The target is a calcium-binding protein from Neosynechococcus sphagnicola sy1.

Target sequence: MGAATIPSRGGSGNDRFIFDTGVPFDSSTIGIDTITDFASGQDYLVLDRTTFTQLGTTVSFAAVGTEADAATSAALITYITATGSLYYNQNGSNTGFGLGGQFADLSDGLGLTTTDFSINP

Starting nanobody, numbered sequentially along the chain: QVQLVESGGGLVQPGGSLRLSCAASGFTLSNSPMAWFRQAPGKEREGVSWLLSDGDYTTYVDSVKDRFTISRHNANNTVYLQMNMLKPEDTAIYYCAAPSDNALSDLASFYDYWGQGTQVTVSS

The predicted pose of the binder on its target:
């Protein structure tokens, strides 16, 4: 079982893209979902805490210019603006991504904020 | 010592324009991402515009898109916020902010360096 993403119903731009594998995040098995039509401000990236186990009740998020900056950011969810890559930065500001890794590939240049995310407990 | 100093605020009528400046000393803006935040009376501080260190990524909160433009002038170590088509809802104290790393967030807690703010009042 790889990463499961199920767009929410609605069809007109309030889609919910759910990241829940039923187990803690495992970069070797989760896969990378390509989402080419994510509409910031309308759609939601839904992160299940049973998979993203380091997340609290609010999304720790930052946008960065490079993978190296994503890997050393204190933010647990990082978006690389030049590539559209979305990473689980499980170990925070420590080197690398710890047990995390890339889980999605969105359009580049999106103006993502914490309001584009929702957390399932 | 790192300092950020905003200027360019003032009183303006609806539909008018202002250009805010954020002058930095103690570090080089060309190597640092920057953000503008604002705080209206009785409200929490909110993000307005963001600029990554490489200069080719800019973004804006929806309420100011197509009206505000963030830019950087490296020769004088200054970031600007050009504000056009101003509305009464834009009335706030505007702050520039910089993180200690190379990451931008809409969360104010990610920013270690803040200016003192400059007042913008849009009133007829």
């Amino acid at each position: 079982m790889g990463a499961a993403t199920i767009p929410s119903r609605g069809g007109s731009g309030n889609d919910r893209f759910i990241f829940d594998t039923g187990v803690p995040f495992d970069s070797s098995t989760i896969g990378i979902d390509t989402i080419t039509d994510f509409a910031s401000g309308q759609d939601y990236l839904v992160l299940d805490r049973t998979t993203f186990t380091q997340l609290g009740t609010t999304v720790s998020f930052a946008a960065v210019g490079t993978e190296a900056d994503a890997a050393t950011s204190a933010a647990l969810i990082t978006y690389i603006t030049a590539t559209g890559s979305l990473y689980y930065n499980q170990n925070g500001s420590n080197t690398g991504f710890g047990l995390g890794g890339q889980f999605a590939d969105l359009s580049d240049g999106l103006g993502l904020t914490t309001t584009d995310f929702s957390i399932n407990p | 010592q790192v300092q950020l100093v905003e200027s360019g605020g003032g009183l303006v009528q609806p539909g008018g324009s202002l250009r805010l400046s954020c002058a930095a000393s103690g570090f080089t803006l060309s190597n640092s991402p920057m953000a503008w935040f604002r705080q209206a009376p009785g409200k929490e501080r909110e993000g307005v515009s963001w600029l990554l260190s490489d200069g080719d990524y800019t973004t804006y909160v929806d309420s100011v898109k197509d009206r505000f433009t963030i830019s950087r002038h490296n020769a004088n170590n200054t970031v600007y916020l050009q504000m056009n088509m101003l509305k009464p809802e834009d009335t706030a104290i505007y702050y520039c902010a910089a993180p200690s790393d190379n990451a931008l967030s809409d969360l104010a807690s990610f920013y270690d360096y803040w200016g003192q703010g400059t007042q913008v009042t849009v009133s007829s």

All structures and binding effects described here are computed, not measured.

What does A108P, in the binder's CDR3 loop, do to the starting design? It is predicted to improve binding, and the variant becomes the running best. Neither alanine nor proline keeps a contact with the target, so contacts do not explain the gain. Proline may help by stiffening the loop.

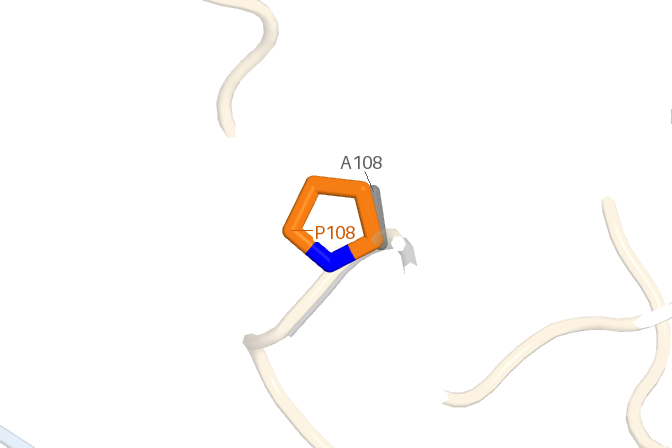
A108P, old side chain gray and new orange, with no target residue (blue in other close-ups) near enough to draw. In every panel, a dashed line is a polar contact in that particular model; the text goes by what most predictions agree on, which may be fewer bonds.

With Pro108 in place, how do L52R and Y57W fare in CDR2? The pair is predicted to impair binding and is dropped. Leu52 rests against target Thr81, which arginine only grazes. Tryptophan keeps Tyr57's hydrogen bond to the backbone of target Leu110, but packs against Gly111 in place of Leu110. Either larger side chain could be the poorer fit.

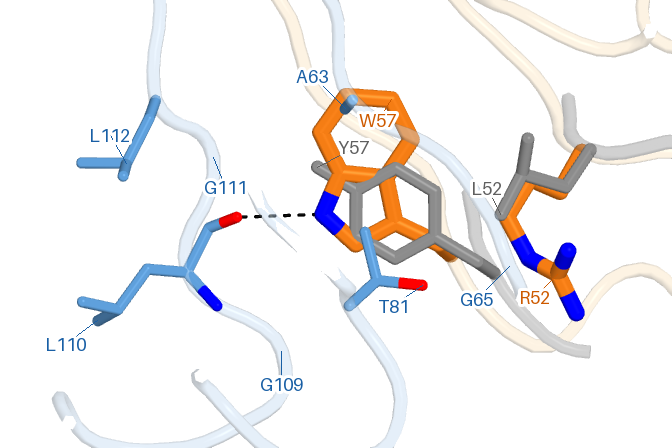
L52R and Y57W beside target Thr81, Gly109, Leu110 and Gly111.

What happens when L107G removes a CDR3 side chain? The variant is predicted to bind more weakly, so leucine stays. Its packing against target Thr114 disappears, and a new hydrogen bond from binder Asp101 to the backbone of target Ala74 does not compensate. Glycine may make the loop too flexible.

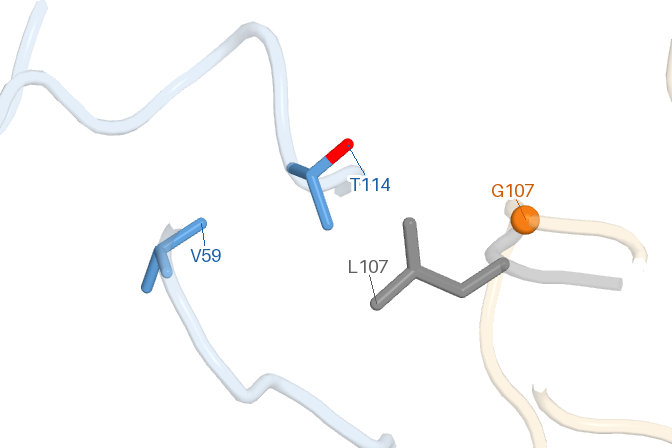
L107G near target Val59 and Thr114.

How does the complex respond to Y57N with D101P? The modelled interface deteriorates sharply, and neither edit is kept. Tyr57 had lain against target Thr81, Gly109 and Leu110, while Asp101 in CDR3 only brushed Ser73 and Ala74. The variant cannot be placed reliably on the target, leaving each edit's share unclear.

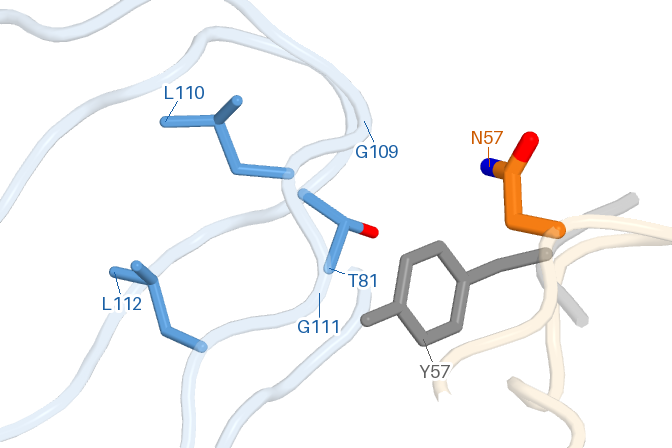
Y57N with target Thr81 and Gly109 through Leu112.

What about L52F together with N102G? This round is strongly disfavored by the calculation and is discarded. Phenylalanine retains the contact with target Thr81 and adds Ala63, while glycine in CDR3 gives up Asn102's packing against target Asp69. That loss, a looser loop or the bulkier ring could be responsible.

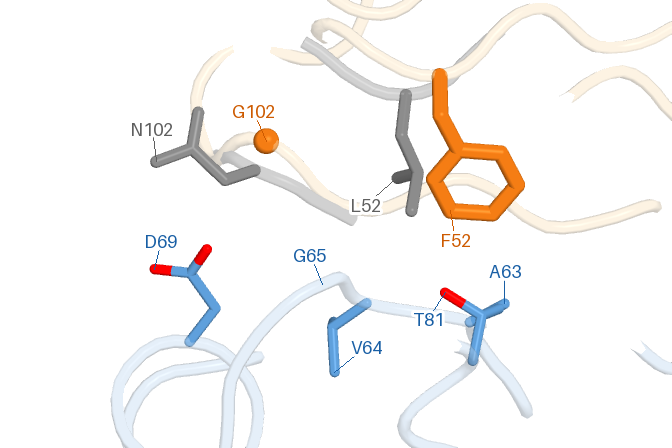
L52F and N102G near target Ala63, Asp69 and Thr81.

Does a polar side chain, introduced by L107N, make a difference? Predicted binding is essentially unchanged, and the running best keeps leucine. Like glycine, asparagine loses touch with target Thr114. This suggests that glycine's cost has more to do with backbone freedom than with that contact.

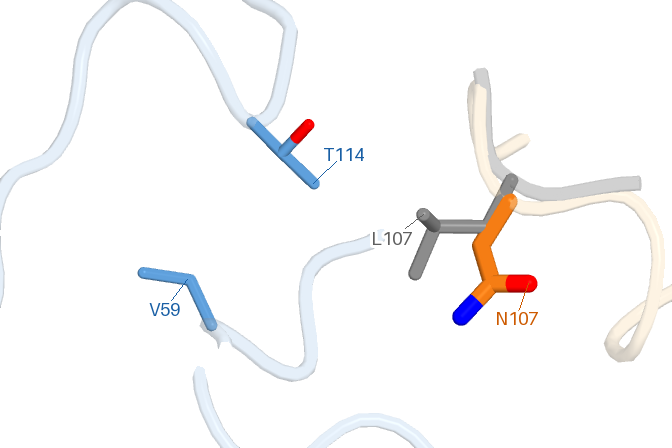
L107N beside target Val59 and Thr114.

What do the tyrosines of N102Y and L107Y bring? They are predicted to destabilize the complex greatly and are set aside. Tyr102 still lies against target Asp69. Tyr107 keeps the contact with target Thr114 and also meets Val59, hydrogen bonding to its backbone. These contacts do not account for the decline.

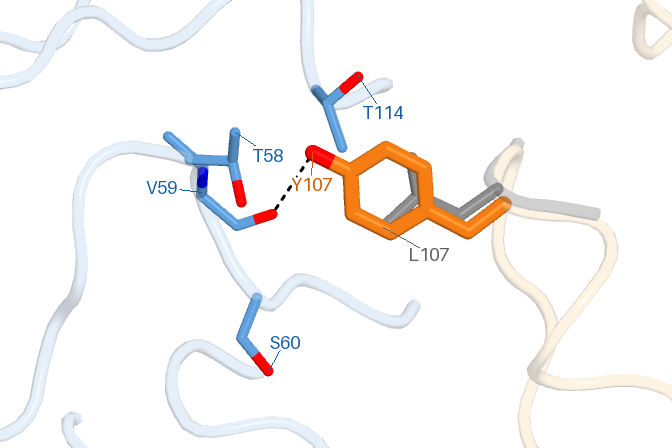
L107Y with target Thr58, Val59, Ser60 and Thr114.

How does Y57N fare when paired with N102R? The variant is predicted to bind more weakly and is not kept. Arg102 adds a salt bridge to target Asp69, but Asn57 only skims target Thr81 and loses tyrosine's hold on Gly109 and Leu110. Asparagine is probably too short to replace the ring, which may outweigh the charge pairing.

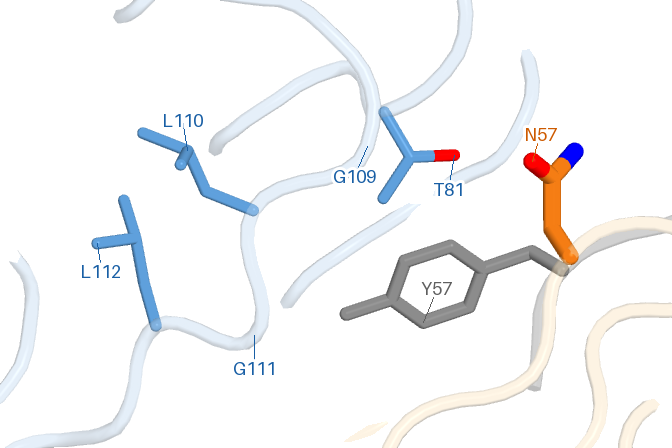
Y57N facing target Thr81, Gly109 and Leu110.

What follows from S32P, in CDR1, combined with N102K? The pair is predicted to stabilize the complex, and both edits join the running best. Position 32 has no lasting target contact before or after. Lysine, like asparagine, packs against target Asp69, with no salt bridge seen. A positive charge near that acid or a stiffer CDR1 could help, but this round cannot separate them.

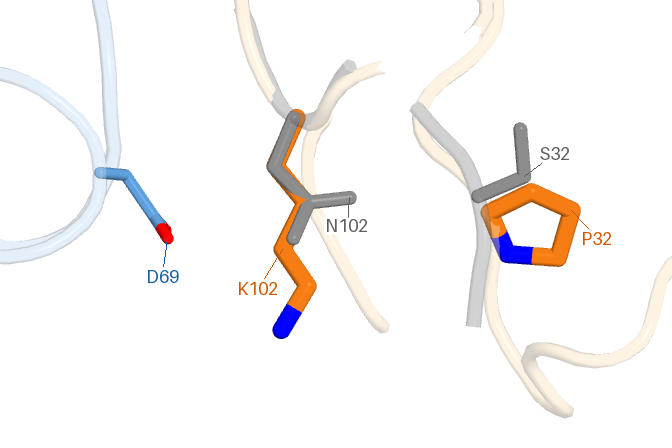
S32P and N102K, with target Asp69.

Where does D106L lead, along with the reversion P108A? It is predicted to impair binding severely, and both edits are rejected. Asp106 had nestled against target Thr113 and Thr114, hydrogen bonding to the latter's backbone and side chain. Leucine's side chain cannot form such bonds, and no dependable binding arrangement emerges. Removing the helpful proline may contribute too.

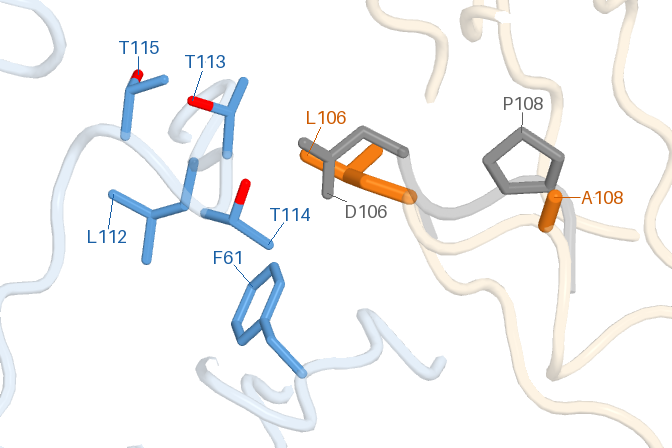
D106L and P108A with target Phe61 and Leu112 through Thr115.

What if L104V and F110L shrink two CDR3 side chains? The modelled interface improves, and both are carried forward. Val104 preserves the hydrogen bond to target Ala63, which runs between backbones and so needs no particular side chain. Binder residue 110 moves from target Ala75 to Ala62. Elsewhere, binder Trp50, Tyr57 and Leu107 gain contacts with target Thr113, Ala63 and Ser60, respectively, perhaps because the binder settles closer.

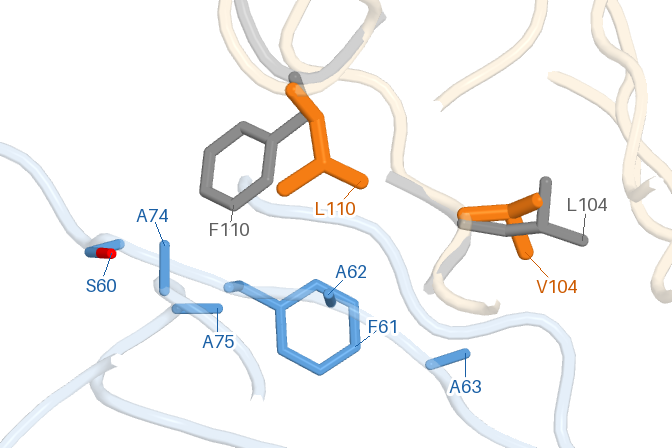
L104V and F110L near target Ala62, Ala63 and Ala75.

How does CDR2 take L52T and T59L? The pair is strongly disfavored by the calculation, so the running best stands. Leu59 touches target Gly111 as threonine did, but Thr52 loses leucine's packing against target Val64 and Thr81. Binder Tyr57 also lets go of target Ala63 and Leu110, hydrogen bond included. Leu52 may help seat that ring, though Leu59 could also disturb it.

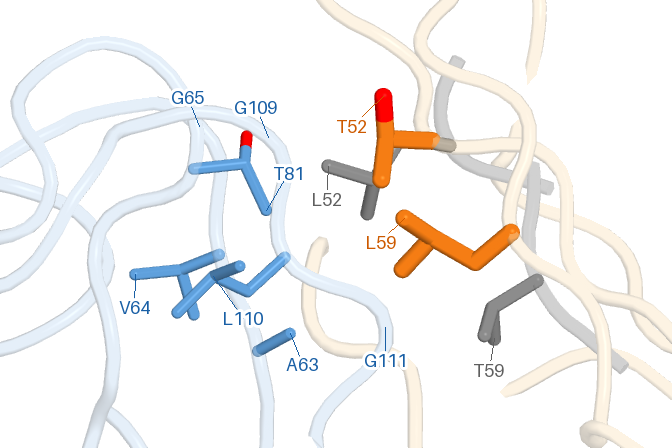
L52T and T59L with target Val64, Thr81, Leu110 and Gly111.

What comes of L52Y with L107G? The variant is predicted to bind far more weakly and is dropped. Leu52 had covered target Val64 and Thr81, and Leu107 target Ser60 and Thr114. The new placement is too uncertain to interpret, although crowding in CDR2 and slack in CDR3 are plausible causes.

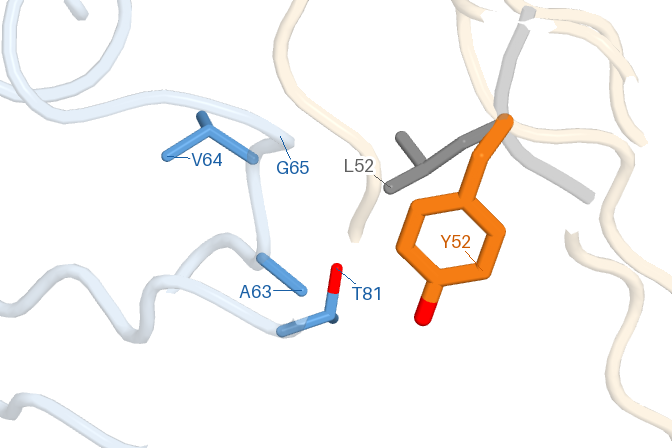
L52Y beside target Ala63, Val64, Gly65 and Thr81.

How about replacing two charged residues through K102Y and D106L? The modelled interface deteriorates greatly, and neither is adopted. Lys102 had met target Asp69, and Asp106 the target's Thr113 and Thr114. Again a variant carrying Leu106 finds no convincing position, this time with Pro108 present. That points toward Asp106's hydrogen bonds, although Tyr102 also appeared in an earlier disfavored pair.

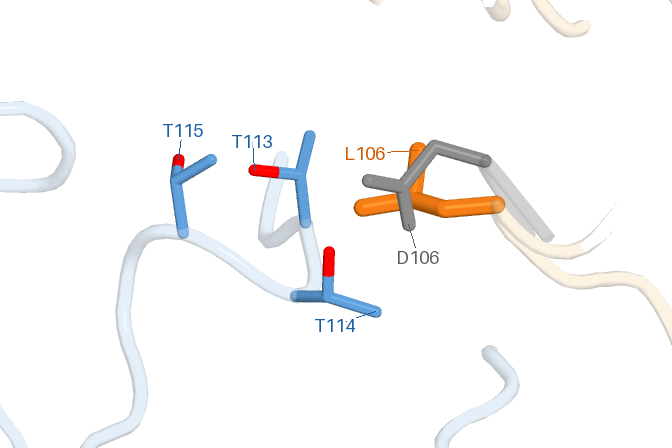
D106L laid onto the earlier design's pose, with target Thr113, Thr114 and Thr115.

What does L107G do alone in the current running best? It is predicted to impair binding severely, so leucine remains. Its contacts with target Ser60 and Thr114 vanish, binder Leu52 leaves target Thr81, and binder Leu110 leaves target Ala62. Binder Asp54 also ends up near the like-charged target Asp69. A more flexible loop may be shifting the whole binder.

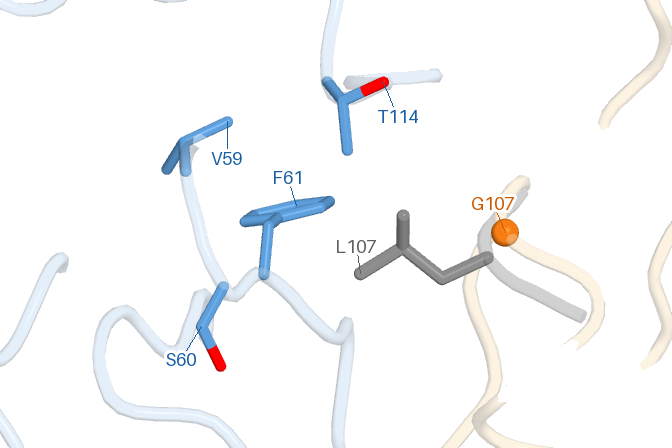
L107G with target Val59, Ser60, Phe61 and Thr114.

What is the effect of T59S with L110V? The variant is predicted to bind more tightly and becomes the running best. Ser59 only brushes target Gly111, where threonine packed, and binder Val110 trades target Ala62 for a light touch on Phe61. Binder Trp50 and Tyr57 lose their contacts with target Thr113 and Ala63, respectively. The thinner contacts leave the gain unexplained.

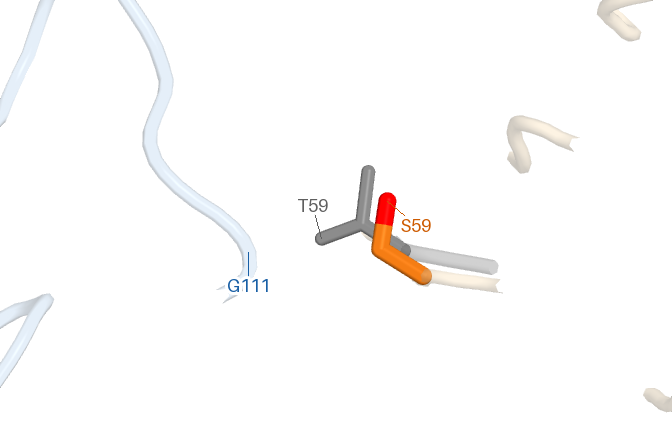
T59S next to target Gly111.

This last variant is the best overall, carrying S32P, T59S, N102K, L104V, A108P and F110V. It is predicted to bind far more tightly than the start, with a confidently modelled interface.

Final sequence: QVQLVESGGGLVQPGGSLRLSCAASGFTLSNPPMAWFRQAPGKEREGVSWLLSDGDYTSYVDSVKDRFTISRHNANNTVYLQMNMLKPEDTAIYYCAAPSDKAVSDLPSVYDYWGQGTQVTVSS

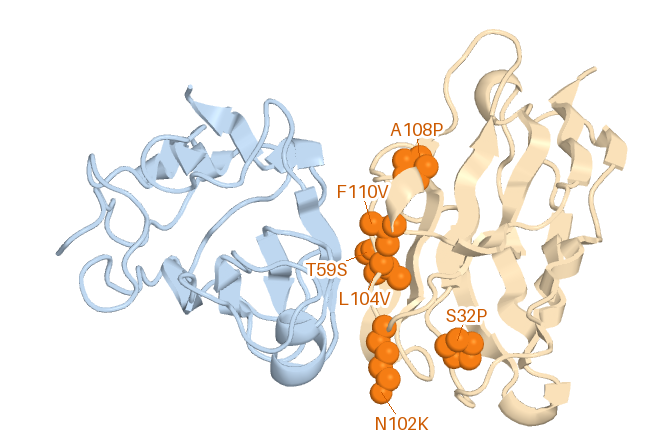
The final complex, target pale blue and binder pale orange, with side chains that differ from the start as orange spheres.

For this target, the predictions favor a binder whose CDR3 follows the target strand from Phe61 to Ala63, with hydrogen bonds to its backbone from Ser105 and from the backbone of Val104. Binder Asp106 supplies a short polar side chain that bonds to target Thr114, and Leu107 packs alongside, though asparagine was tolerated when tried. In CDR2, the calculations prefer a medium aliphatic Leu52 against target Val64 and Thr81, and an aromatic Tyr57 that both packs and hydrogen bonds at target Leu110.

They also favor binder Pro108 and, on evidence from paired edits only, Pro32, a lysine at 102 facing target Asp69, and smaller side chains at 59, 104 and 110. They argue against glycine at 107 and, again from pairs, against replacing Leu52, Tyr57 or Asp106 or putting tyrosine or glycine at 102. Added bulk or an extra contact is no assurance of tighter predicted binding.